User: The target is a nuclear transport factor 2 family protein from Actinomycetes.

Target sequence: MSTSTVPAIQRWHDLVQSPDTEALRDLLDDDVVFRSPAMYAPKHGKDQAETFLWAALQVLAPTLRYHQEWLDGDSAVLLFTADVNGLEVSGVDIVRWNSADRFTEFTVMIRPLKGLESVVGAIGAQLEAVQ

Starting minibinder: SKAEIEKRKKELVAYVNEVLRQMEEYMKELEKNAKNPGNAAMLRILRGFYDRLQELLVELENAPPGEVERSMAKLKNLADFVDMLIN

This is the structural model for those sequences.
């Protein structure tokens, strides 16, 4: 179970443990910029960021483990591992938060290529499972 | 309204067909250097989604009235994701 002294990061860890759509929306700034490991263009705004981060949580959270955190002012890098369809992945969340403790930037990078491929496929399947 | 749903359905189908066309273009470019491991991985991803989008288009075409909105939502969500992957 991961902990952090940074309020926004702790709320993210709480979400990984117990995913909740209202908590996710509340953690994101209205103008948040989300960068996925597979999409070329950044996504702007809470609605788009929530859609993709929620799908990513469904795919990753069951096995997601954070190992290390690097802090610099109002930004951080969080090192994680997960297992998706039997393939181990590792990656980082690069985050920035504002004075209201809401994320203004959320960038995800994942390796290796075969693991990223598995994550992309699984996220596509999650996004089909609409509501 | 029924008319609103049919309009949205036609607009969605047109959008998805454009995404499929762009995918075809991108896959053709990747195939020029298919030995590159990154290109090979992307081709596998795109081909899988291409096939799935075509299946969802058929599903929407054949959807009974009570299933149309759900079928459109599935198709739109996947098409939006794929559009973001390639653009």
């Amino acid at each position: 179970m991961s902990t952090s002294t940074v309020p926004a990061i702790q709320r993210w860890h709480d979400l990984v443990q117990s995913p909740d759509t209202e908590a996710l929306r509340d953690l994101l700034d209205d103008d948040v910029v989300f960068r996925s490991p597979a999409m070329y263009a950044p996504k702007h705004g809470k609605d788009q960021a929530e859609t993709f981060l929620w799908a990513a949580l469904q795919v990753l959270a069951p096995t997601l483990r954070y190992h290390q955190e690097w802090l610099d002012g109002d930004s951080a890098v969080l090192l994680f591992t997960a297992d998706v369809n039997g393939l181990e992945v590792s990656g980082v969340d690069i985050v920035r938060w504002n004075s209201a403790d809401r994320f203004t930037e959320f960038t995800v990078m994942i390796r290796p290529l075969k693991g990223l491929e598995s994550v992309v496929g699984a996220i596509g399947a999650q996004l089909e499972a609409v509501q | 309204s029924k008319a609103e749903i049919e309009k949205r359905k036609k607009e969605l189908v047109a959008y998805v067909n454009e995404v499929l066309r762009q995918m075809e273009e991108y896959m053709k470019e990747l195939e020029k250097n298919a030995k590159n491991p990154g290109n090979a991985a992307m081709l596998r991803i795109l081909r899988g989604f291409y096939d799935r989008l075509q299946e969802l288009l058929v599903e929407l075409e054949n959807a009974p009235p009570g299933e149309v909105e759900r079928s459109m939502a599935k198709l739109k969500n996947l098409a939006d994701f794929v559009d973001m992957l390639i653009n």

Advisor: None of these binders has been made or tested; all structures and binding effects are predictions.

User: What does F81→M do in the binder's third helix?

Advisor: This swap is predicted to diminish binding. F81 rests against the target's F52, V120, I123, G124 and L127, whereas the methionine design has no reliable placement. A flexible chain probably fills this hydrophobic patch less well than a flat ring. The starting design remains the running best.

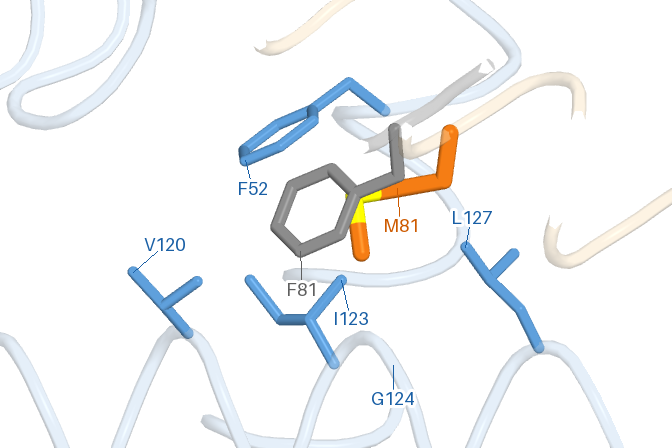
F81→M beside target F52, V120, I123, G124 and L127, with the old side chain gray, the new one orange and target residues blue. Each close-up shows one of several predicted models, with close polar atoms joined by dashes; the discussion ignores those that don't recur across predictions.

User: What about L56→Q in the second helix?

Advisor: It is predicted to diminish binding, so L56 stays. Leucine lies against target E128, possibly along the nonpolar part of its side chain. Polar glutamine may suit that role less well, though its own contacts are uncertain.

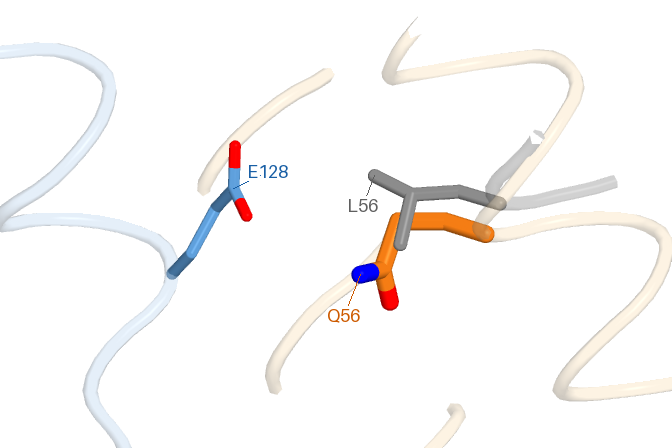
L56→Q next to target E128.

User: And F81→S?

Advisor: Serine is predicted to diminish binding sharply, and F81 is kept. No dependable binding arrangement emerges. A small polar side chain presumably cannot cover the surface that the ring spans between target F52 and L127.

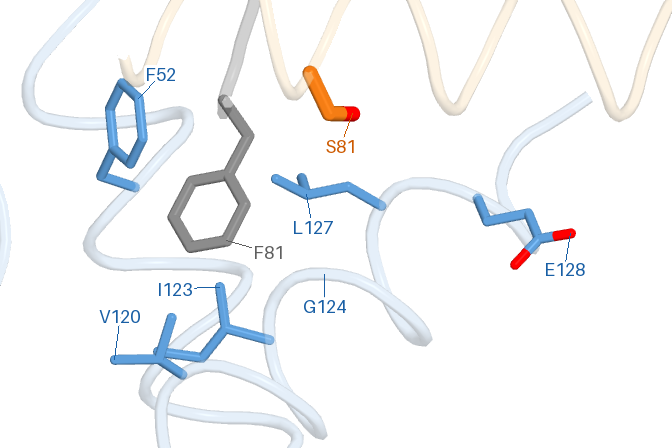
F81→S with target F52, V120, I123, G124, L127 and E128.

User: How does L85→E fare, near the binder's C terminus?

Advisor: The prediction is greatly diminished binding, leaving the running best unchanged. L85 nestles against target A38, M39 and V120, while the glutamate design cannot be placed with confidence. Putting a charge among these nonpolar residues is likely costly.

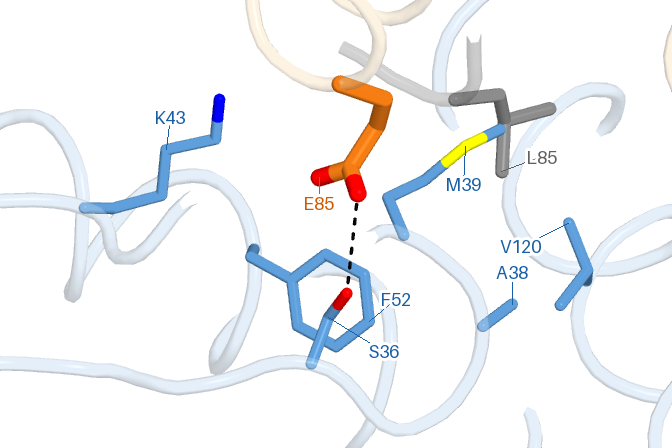
L85→E among target S36, A38, M39, K43, F52 and V120.

User: Suppose A41→S in the second helix comes together with L85→I.

Advisor: The pair is predicted to boost binding, and this design becomes the running best. S41 keeps alanine's contact with target L113 and adds a hydrogen bond to target E117. I85 remains hydrophobic but only grazes target A38 and V120. The new hydrogen bond is a plausible cause, but neither swap appears alone, so neither can take the credit.

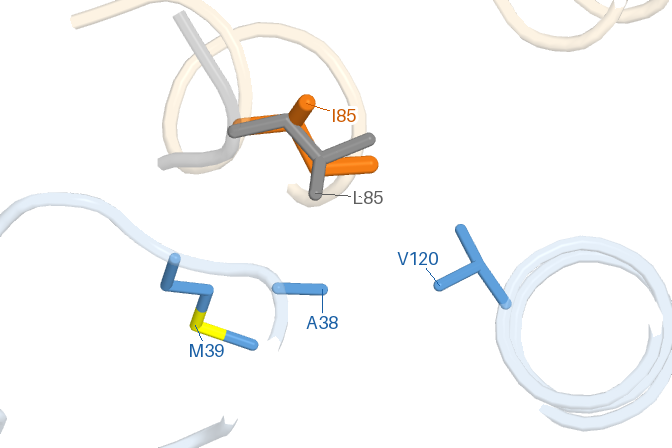
L85→I beside target A38, M39 and V120.

User: On that design, what does F49→M do?

Advisor: It is predicted to diminish binding substantially, so F49 stays. From the binder's second helix, the ring presses on target V120 and G124, which methionine only brushes. Glycine has no side chain, and a broad ring may be better at covering the helix surface it leaves open.

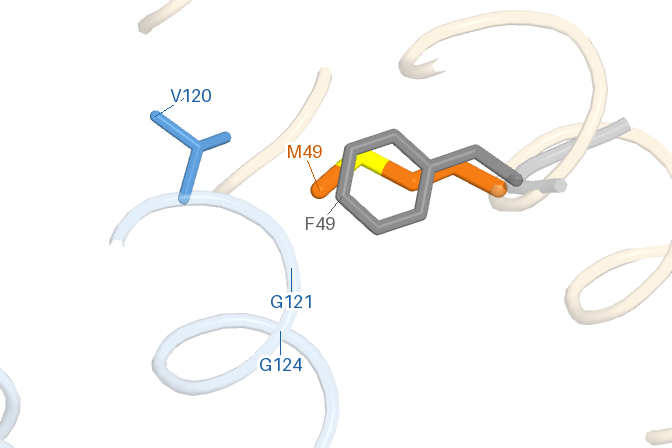
F49→M facing target V120, G121 and G124.

User: What about I45→F, one turn earlier?

Advisor: This swap is predicted to diminish binding severely and is dropped. I45 fits against target E117 and V120, but with phenylalanine the binder's position is uncertain. The ring may be too bulky for that space.

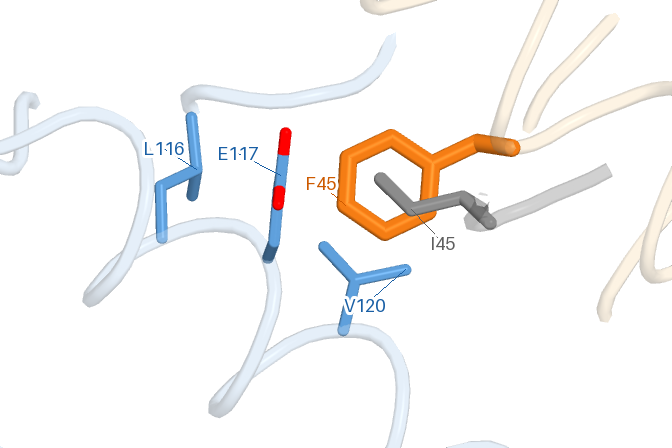
I45→F near target L116, E117 and V120.

User: And P37→E with R52→G, both in the second helix?

Advisor: Together they are predicted to diminish binding greatly, and neither is kept. Binder position 37 skims target L113 either way. R52 lies against target E128 and forms a salt bridge with it, while glycine hardly reaches it. Binder N77 also loses its hydrogen bond to the backbone of target L127. The missing salt bridge is a likely factor, and glycine can destabilize a helix, but the swaps' effects are not separated.

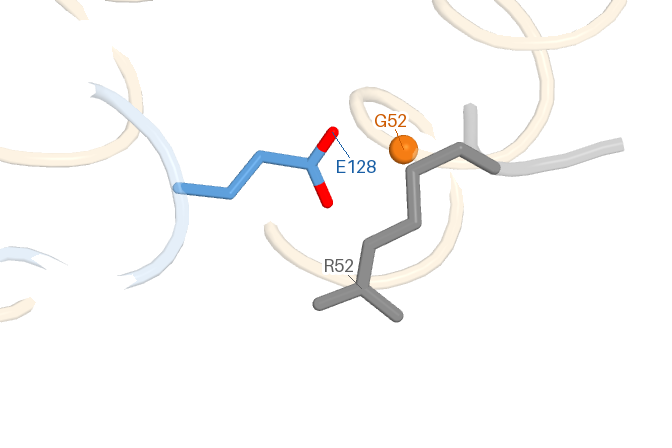
R52→G opposite target E128.

User: What does R52→V do by itself?

Advisor: Valine is predicted to diminish binding steeply, so R52 remains. The design has no trustworthy bound structure. Short, uncharged valine cannot reproduce the salt bridge to target E128, which supports the idea that this position needs arginine's reach and charge.

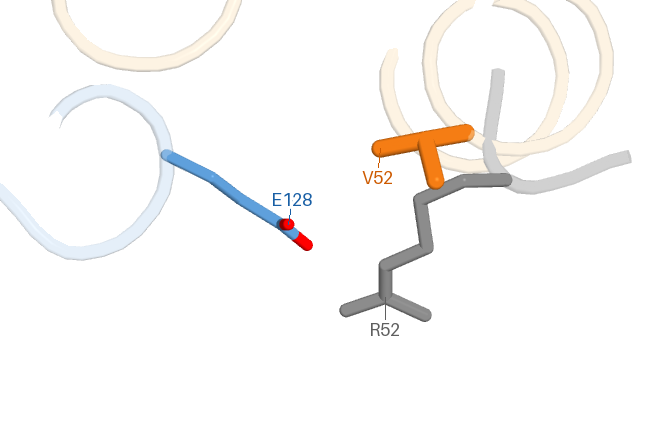
R52→V beside target E128.

User: How about K74→R and L78→E in the third helix?

Advisor: Much diminished binding is predicted, and the running best stands. Beforehand, K74 lightly touches target E128 and L78 sits against target G124; afterward, the binder's placement is unclear. The new glutamate might be repelled by E128, though K74→R could also contribute.

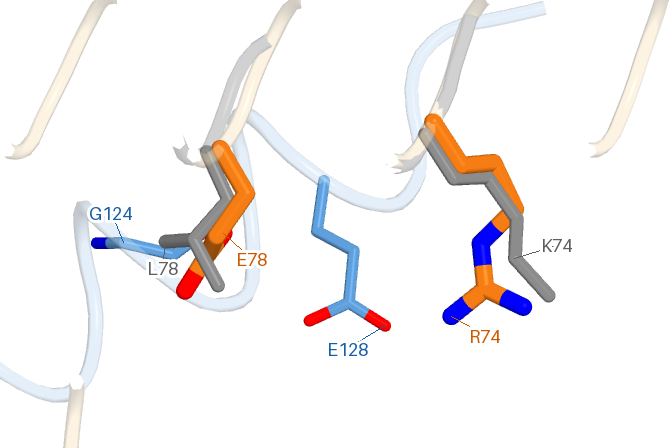
K74→R and L78→E, laid onto the earlier design's pose, with target G124 and E128.

User: And L78→S alone?

Advisor: This swap is predicted to boost binding and joins S41 and I85 in the running best. Serine gives up leucine's contact with target G124 and only grazes target E128. Meanwhile, binder N77 settles against E128 and gains hydrogen bonds to the target backbone at E128 and V130. Binder I45 loses its packing against target V120, as does binder R52 against E128. The smaller side chain may let the binder shift, trading some packing for hydrogen bonds.

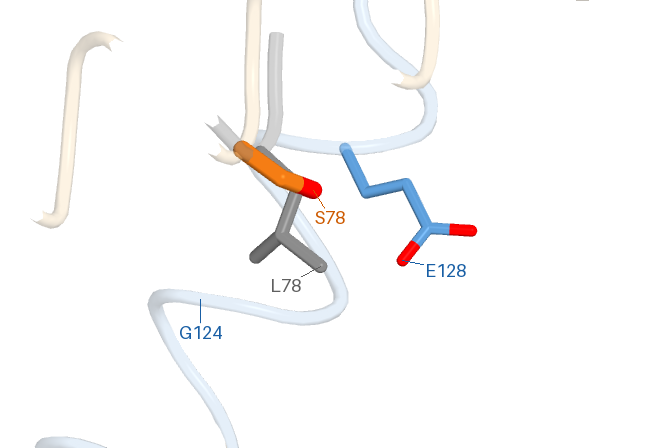
L78→S near target G124 and E128.

User: From there, what happens with I85→A?

Advisor: Alanine is predicted to diminish binding markedly, so I85 is retained. Isoleucine makes only glancing contact with target A38, M39, Y40 and V120, yet the alanine design has no reliable placement. Hydrophobic bulk may matter here, but such light contacts do not explain the size of the loss.

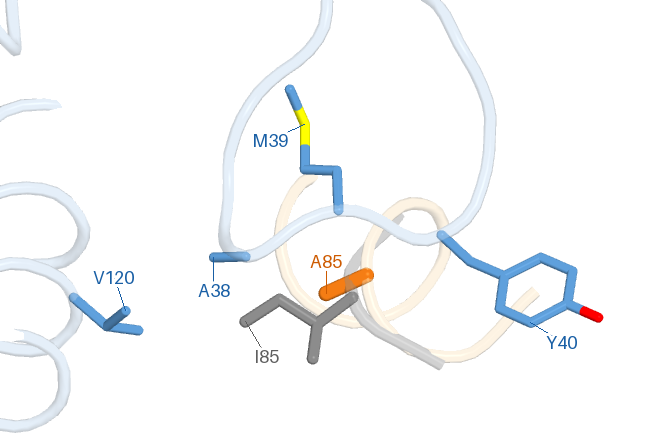
I85→A, laid onto the earlier design's pose, with target A38, M39, Y40 and V120.

User: What about K74→Y together with F81→I?

Advisor: The combination is predicted to diminish binding heavily, and both swaps are dropped. In the running best, K74 leans on target E128, and F81 covers target M39, V120, I123, G124 and L127. The new residues' contacts are uncertain. Harm from losing the ring would fit the other swaps at 81, but removing a positive charge near E128 may matter too.

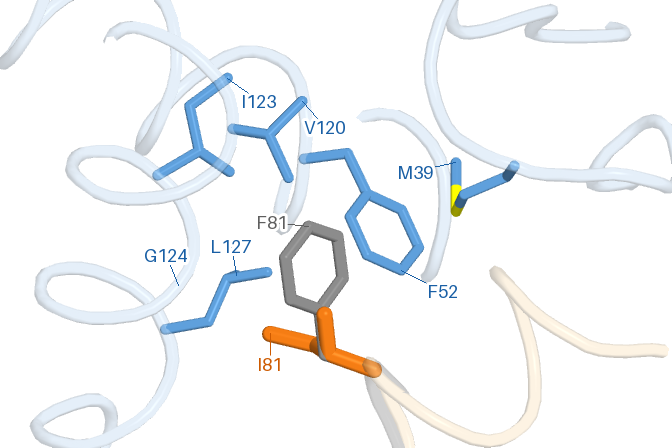
F81→I, laid onto the earlier design's pose, with target M39, F52, V120, I123, G124 and L127.

User: How does L56→V fare?

Advisor: It is predicted to diminish binding strongly, so leucine stays. Valine has no lasting contact with the target where leucine meets E128, and binder N77 loses its hydrogen bond to that residue's backbone. Taken with L56→Q, this suggests that the position needs both length and nonpolar character.

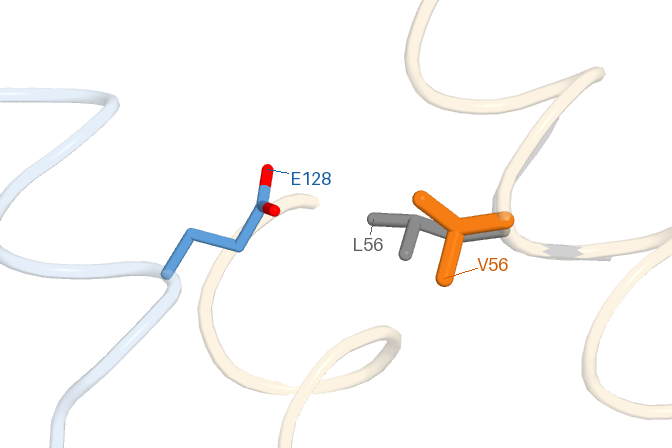
L56→V next to target E128.

User: And F81→Y?

Advisor: Tyrosine is predicted to boost binding, making this design the running best. It preserves the ring's contacts with target M39, V120, I123, G124 and L127 and adds a hydrogen bond to the backbone of V120. The gain probably comes from adding a polar anchor while keeping the aromatic surface that methionine, serine and isoleucine lack.

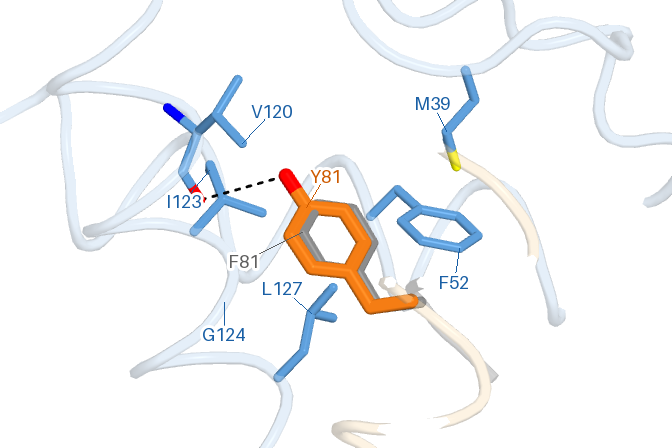
F81→Y among target M39, F52, V120, I123, G124 and L127.

User: What does R44→A do in the second helix?

Advisor: This swap is predicted to diminish binding, so R44 stays. Arginine lies along target E117 and forms a salt bridge with it, whereas alanine scarcely touches it. A backbone hydrogen bond appears between binder M84 and target Y40, but apparently does not make up for the lost charge pair.

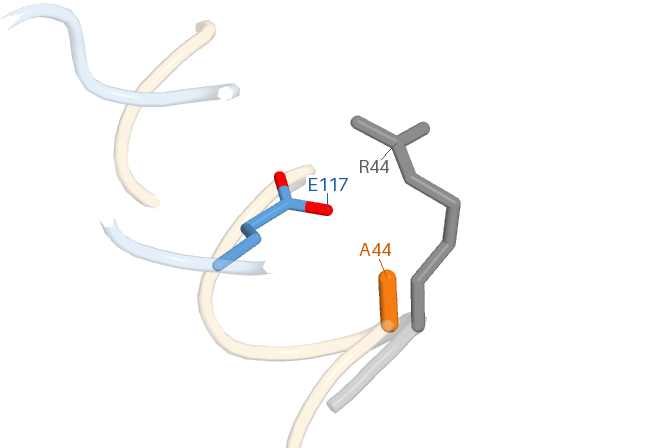
R44→A opposite target E117.

User: Which design is best overall?

Advisor: The one carrying A41→S, L78→S, F81→Y and L85→I. Together, these swaps are predicted to boost binding greatly over the start, and the interface is modelled with confidence.

Final sequence: SKAEIEKRKKELVAYVNEVLRQMEEYMKELEKNAKNPGNASMLRILRGFYDRLQELLVELENAPPGEVERSMAKLKNSADYVDMIIN

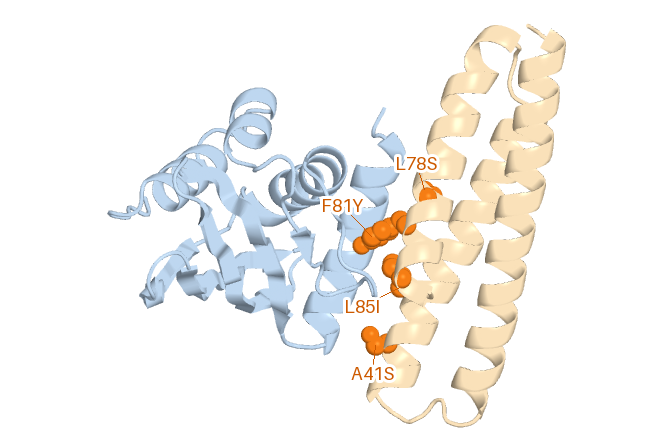
The whole final complex, with the target pale blue, the binder pale orange and side chains that differ from the start as orange spheres.

User: What does this target want from a binder?

Advisor: The predictions favor aromatic rings over the target helix around V120 and G124: phenylalanine at binder position 49, and tyrosine at 81, where it also bonds to the target backbone. Nearby, binder M84 meets target M39, K43 and F52, and binder position 85 appears to need a sizeable hydrophobic residue such as leucine or isoleucine.

On either side of that patch, they favor arginines paired with the target's glutamates. Target E117 takes a salt bridge from binder R44, a hydrogen bond from S41 and packing from I45. Target E128 takes a salt bridge from binder R52 and packing from L56 and K74. A small serine at binder position 78 seems to help the neighboring N77 bond to the target backbone at L127, E128 and V130.

The predictions argue against removing the binder's rings at 49 and 81 or its arginines at 44 and 52. They also disfavor a bulky ring at 45, a shorter or polar side chain at 56, and an acidic or very small one at 85.